A tryptophan, with its broad indole ring, is the most distinctive residue of this site on the target, a VapC45 PIN-like domain-containing protein from Sphaerotilaceae. The site is mostly helical, and its partner is a 68-residue minibinder. All structures and effects on binding are a prediction model's presumably reasonable guesses, and none has been measured.

Target sequence: MALNLKFLFDNNLSPHLAAGMAEFSKTDVRVAQVVHLRSRFAANTPDEIWLPALATEGGWSIISCDQFKKTTAERELVRRHGLCVFVLDKQWAGKPFWEMSANFVTWWPTILGVAELTSKAAYRVPYKRQGQKTLEQIRA

Starting binder, the first lead: SAELAFYRRSRQAVQEGLKKKGMTDAEIDSLKVTDEGADNAEFSLLLVLAGYFSLMVKESEEAEAAAQ

Modelled complex:
């Protein structure tokens, strides 16, 4: 039972999106927190600091963008610490806030369902939704 | 259709809310959003809802056009 899901939006995503999804999730008993990286950690905090901190707390999923390639060190930290990651694929790149945020809202129920059932995995979030209830698992 | 009319009215209501929060018509029409004001949960919610209802209008209009 995963009644304490926590989501962190990495620095490449809008803080408005994180705040909006936090408001959408206030009535969902599965969700404890939705935050943006900058609300928890100072600007330019190294991944070697915030990734292990989230892993120690437990229950965190990271929302990230594929167009900002993670370093080998970042990928190893995610894998080593068993974090759950949702990666917005390359087709999300270049979308203005309104368009990408709208599309993200349509994916949120699926992301919640996957996060509730799993940990220690990375998932690809495609841009175009066709009614999927699950996500393709990818390698971290 | 009743669905499209609902989405259009909802988009209008949210945009009116954004104007009350200080956004200009040009900012709303351009879909350009800065990070400013992100500590205001109501403002952030309105921005996300404006995007959502704009998408629903677009998709519903495309669906009605395809059904001709």
């Amino acid at each position: 039972m995963a009644l304490n899901l926590k989501f962190l939006f990495d620095n490449n995503l809008s803080p408005h999106l994180a705040a909006g999804m936090a408001e959408f999730s206030k009535t969902d008993v599965r969700v404890a927190q939705v935050v943006h990286l900058r609300s928890r950690f100072a600007a330019n905090t190294p991944d070697e600091i915030w990734l292990p901190a989230l892993a120690t707390e437990g229950g965190w999923s990271i929302i990230s963008c594929d167009q900002f390639k993670k370093t080998t060190a970042e990928r190893e930290l995610v894998r080593r610490h068993g974090l759950c990651v949702f990666v917005l694929d390359k087709q999300w790149a270049g979308k203005p806030f309104w368009e990408m945020s709208a599309n993200f809202v349509t994916w949120w129920p699926t992301i919640l369902g996957v996060a509730e059932l799993t940990s220690k995995a990375a998932y690809r979030v495609p841009y175009k939704r066709q009614g999927q209830k699950t996500l393709e698992q990818i390698r971290a | 259709s009743a669905e499209l009319a609902f989405y259009r009215r909802s988009r209008q209501a949210v945009q009116e809310g954004l104007k009350k929060k200080g956004m200009t018509d040009a900012e709303i029409d351009s879909l350009k959003v800065t990070d400013e004001g992100a500590d205001n949960a109501e403002f952030s919610l309105l921005l996300v809802l404006a995007g959502y209802f704009s998408l629903m209008v677009k998709e519903s209009e495309e669906a009605e056009a395809a059904a001709q």

Q: Phe43, in the binder's third helix, packs against the target's His16. What does Phe43Leu do?

A: The predicted effect is negative, and the model cannot place the binder reliably. Leucine may cover the histidine less well than a flat ring.

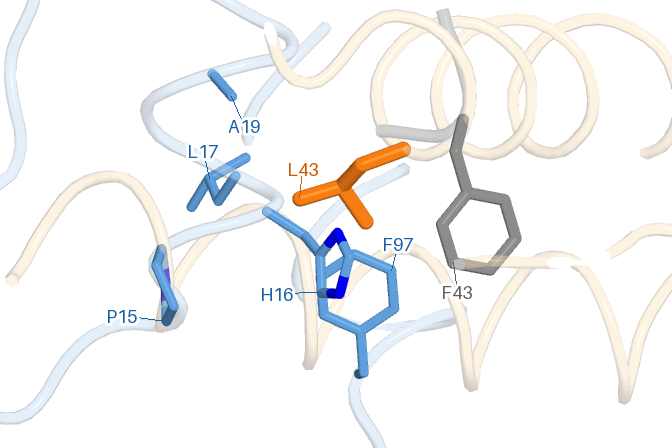
Phe43Leu overlaid on the lead's pose, with the old side chain gray, the new one orange and target residues, including His16 and Phe97, blue. Only one of the repeated predictions is pictured each time, with dashes for its possible hydrogen bonds; the description keeps to bonds found in a majority of the models.

Q: The binder's loop residue Glu36 makes a backbone hydrogen bond to target His16. How does Glu36Phe fare?

A: It is predicted to impair binding, leaving no trustworthy arrangement. A bulky hydrophobic group may disturb the loop shape behind that bond.

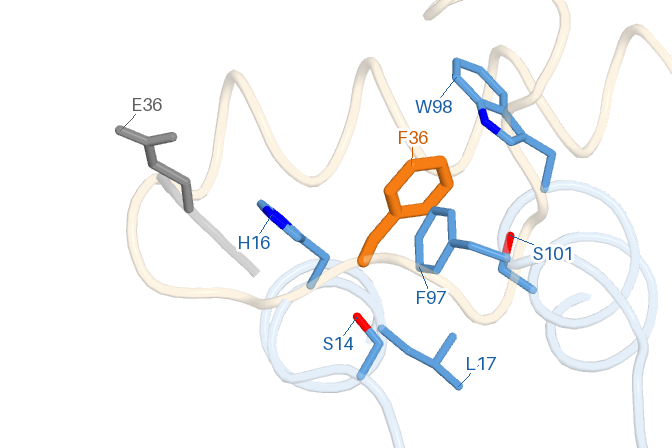
Glu36Phe overlaid on the lead's pose, near target His16, Phe97 and Trp98.

Q: Leu18, in the binder's first helix, rests on the target's tryptophan, Trp98. What follows from Leu18Phe?

A: The modelled interface deteriorates and its geometry becomes uncertain. Perhaps the larger ring crowds the indole.

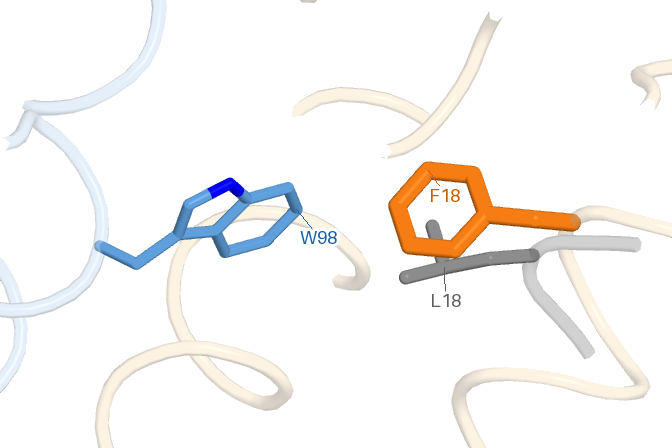
Leu18Phe beside target Trp98.

Q: Ser44, in the binder's third helix, hydrogen-bonds to target His16 and packs against it and Ala19. What about Ser44Tyr?

A: This design is less likely to bind, by the model, and finds no clear position. Tyrosine is probably too long to put its hydroxyl where serine's sits.

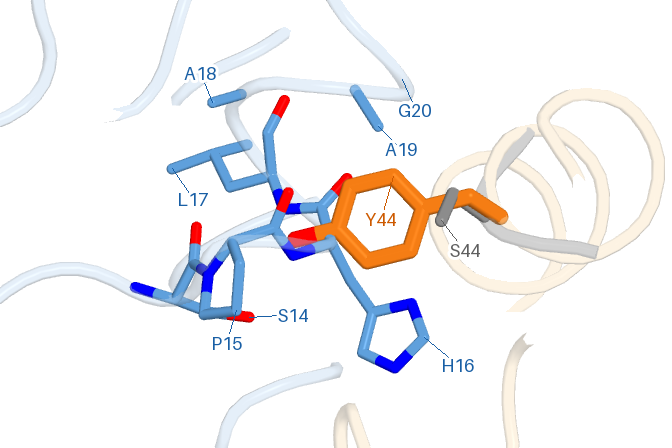
Ser44Tyr overlaid on the lead's pose, near target His16, Ala19 and Gly20.

Q: How does Ser44His do at the same contact with His16 and Ala19?

A: The predicted effect is again negative, with no dependable placement. Both replacements can form hydrogen bonds, which suggests that size is the problem.

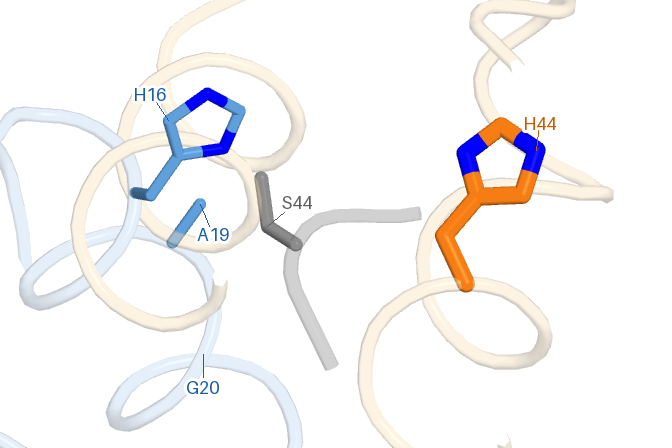
Ser44His overlaid on the lead's pose, near target His16, Ala19 and Gly20.

Q: Glu36Arg reverses the charge where the binder's loop backbone bonds to target His16. What happens?

A: Binding is predicted to suffer, and the docking is uncertain. Since phenylalanine also loses here, glutamate itself may help hold the loop.

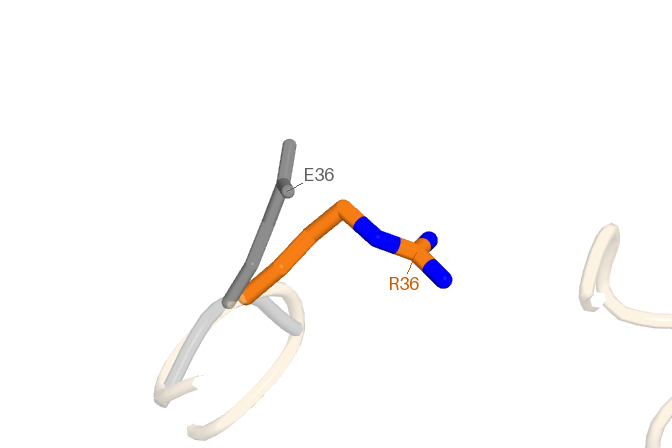
Glu36Arg, with no target residue close enough to draw.

Q: The binder's loop residue Val33 lies against target Phe97 and Trp98. What is the effect of Val33Ile?

A: The modelled interface deteriorates, with no convincing fit. The space beside the two rings may be too tight for one more carbon.

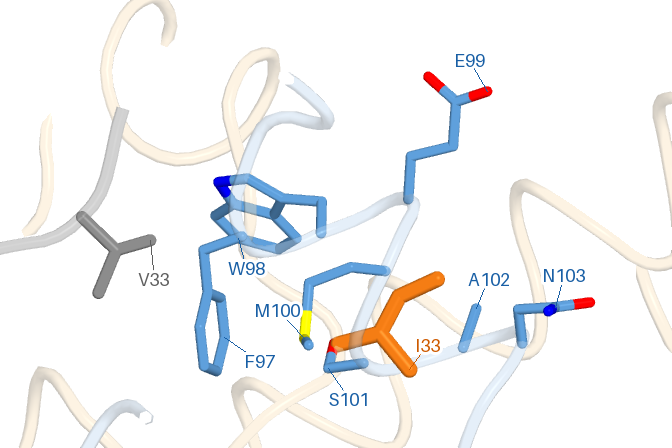
Val33Ile overlaid on the lead's pose, near target Phe97 and Trp98.

Q: Tyr52, in the binder's third helix, covers target Val105 and Thr106. How does Tyr52Asn compare?

A: By the model, it is less likely to bind and has no settled orientation. Short, polar asparagine probably cannot replace the ring's packing surface.

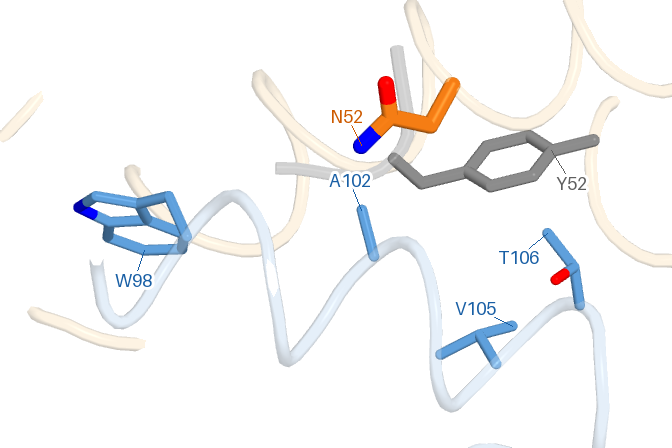
Tyr52Asn with target Ala102, Val105 and Thr106.

Q: Asp35, in the binder's loop, touches target Pro15. What does Asp35Ile bring?

A: Its predicted effect is negative, and no reliable contacts emerge to explain why. Aspartate often suits turns that branched isoleucine does not.

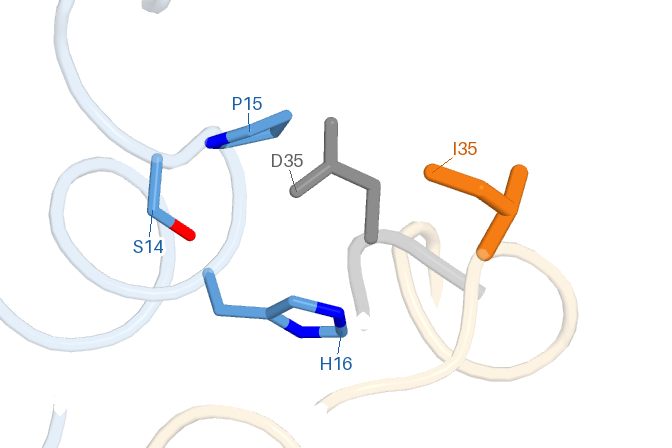
Asp35Ile with target Ser14, Pro15 and His16.

Q: Phe43Gln swaps the binder's ring on target His16 for an amide. What results?

A: The mutation is predicted to impair binding, and the complex is poorly defined. As with leucine, the lost aromatic face is a plausible cause.

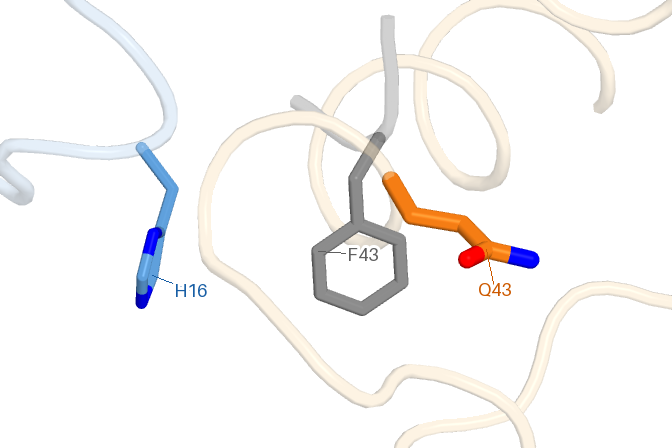
Phe43Gln beside target His16.

Q: Leu45, in the binder's third helix, meets target Glu23 and Phe24. How does Leu45Phe fare?

A: The modelled interface deteriorates, leaving the binder's position in doubt. A rigid ring may fit this spot less readily than leucine.

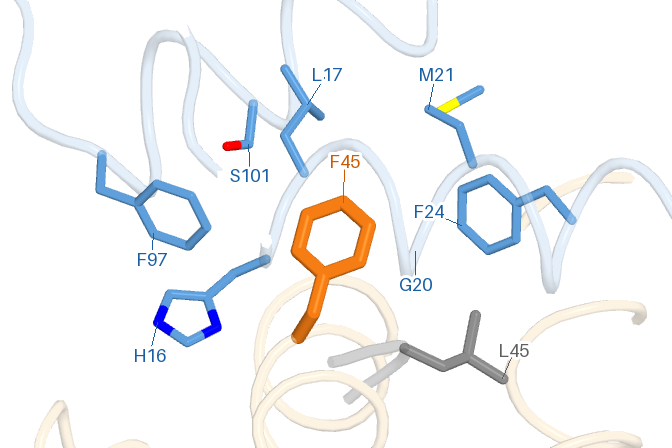
Leu45Phe with target Gly20, Met21 and Phe24.

Q: Leu18Tyr puts a phenol where the binder's leucine touches target Trp98. What happens?

A: The model finds binding less likely and offers no firm placement. Both aromatic replacements lose here, consistent with limited room.

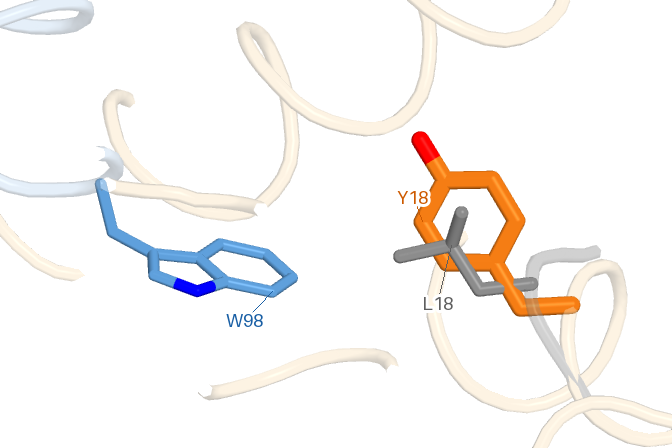
Leu18Tyr overlaid on the lead's pose, beside target Trp98.

Q: The binder's loop residue Leu31 packs against target Trp98 and makes a backbone hydrogen bond to it. What does Leu31Gly do to the current lead, still the starting binder?

A: The predicted effect is strongly positive, and this design becomes the current lead. Gly31 only grazes target Phe97 and Trp98, but binder Ile28 gains a backbone hydrogen bond to Trp98, and binder Val48 now contacts target Leu17. Glycine's small size and flexibility probably let the surrounding binder settle more favorably.

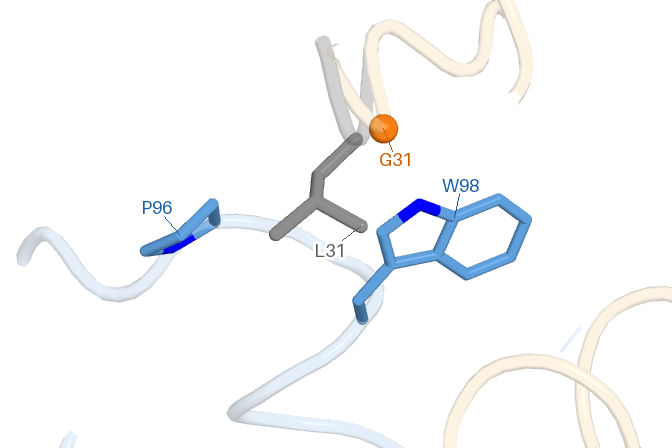
Leu31Gly with target Pro96 and Trp98.

Q: Gly51, in the current lead's third helix, scarcely reaches target Trp98, Ser101 and Ala102. What about Gly51Ala?

A: The modelled interface improves, and the mutation is kept alongside Leu31Gly. Alanine packs against all three residues. Its methyl group likely fills a small gap and may also steady the helix.

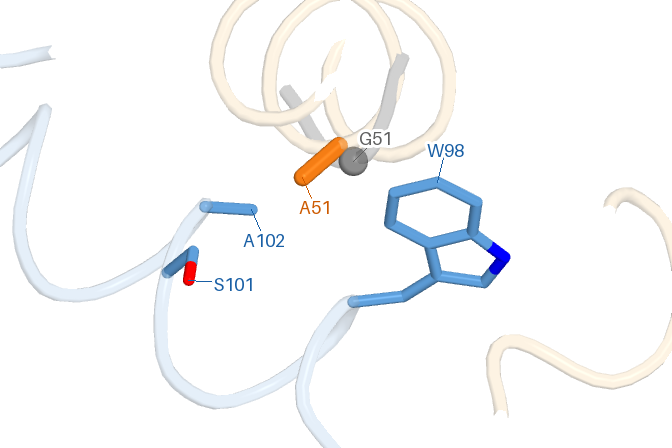
Gly51Ala with target Trp98, Ser101 and Ala102.

Q: In the current lead, Phe43 still leans on target His16. What does Phe43Ser do?

A: This design is far less likely to bind, by the model, and the current lead stands. No credible pose emerges. Tiny serine presumably leaves the histidine uncovered.

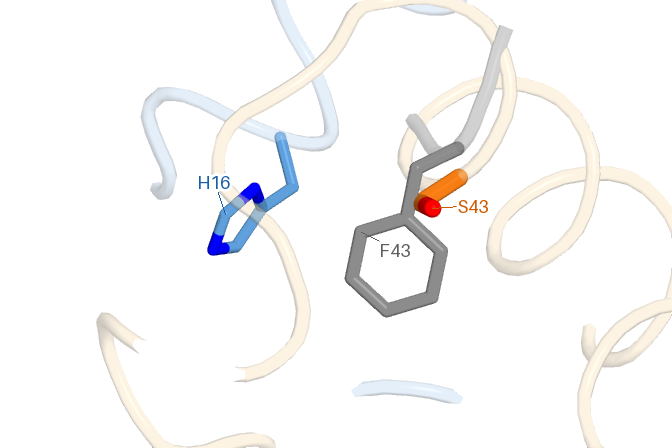
Phe43Ser beside target His16.

Q: Ala50, in the binder's third helix, contacts target Trp98. How does Ala50Tyr fare?

A: It is predicted to improve binding and joins the current lead. Tyr50 packs against the same tryptophan, probably offering it more surface than a methyl group can.

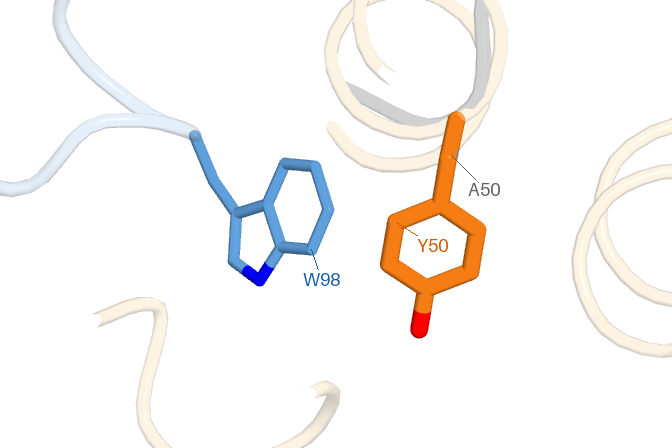
Ala50Tyr beside target Trp98.

The best design overall is Leu31Gly + Ala50Tyr + Gly51Ala, which has a confidently modelled interface and is predicted to be far more likely to bind than the start.

Its sequence: SAELAFYRRSRQAVQEGLKKKGMTDAEIDSGKVTDEGADNAEFSLLLVLYAYFSLMVKESEEAEAAAQ

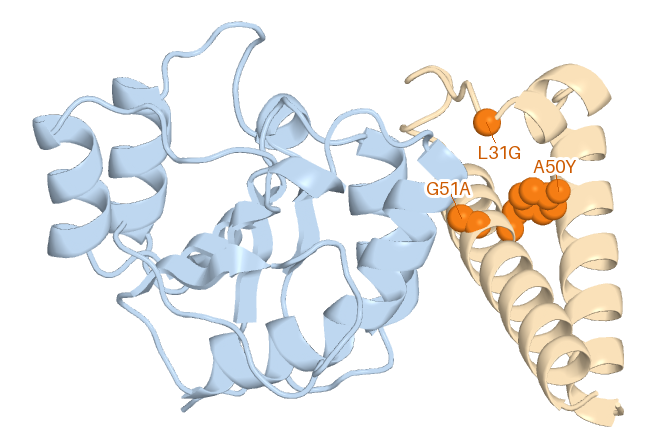
The whole final complex, with the target pale blue, the binder pale orange and the side chains that differ from the start as orange spheres.

The predictions favor a binder fitted closely around the target's Trp98 and His16. Around Trp98, they prefer valine at binder position 33, tyrosine at 50 and alanine at 51, supported by Leu47 and the backbone bond from Ile28. Glycine is favored at 31, where the final model shows a hydrogen bond between its backbone and that of target Phe97. Around His16, they favor the binder's aromatic Phe43, small hydrogen-bonding Ser44 and a loop retaining Asp35 and Glu36.

Elsewhere on the binder's third helix, Leu45 and Tyr52 are worth keeping, and Glu59 forms a modelled salt bridge with target Arg129, though no mutation tests it. The predictions argue against removing the rings at 43 and 52, enlarging 33 or 44, or adding rings at 18, 36 or 45.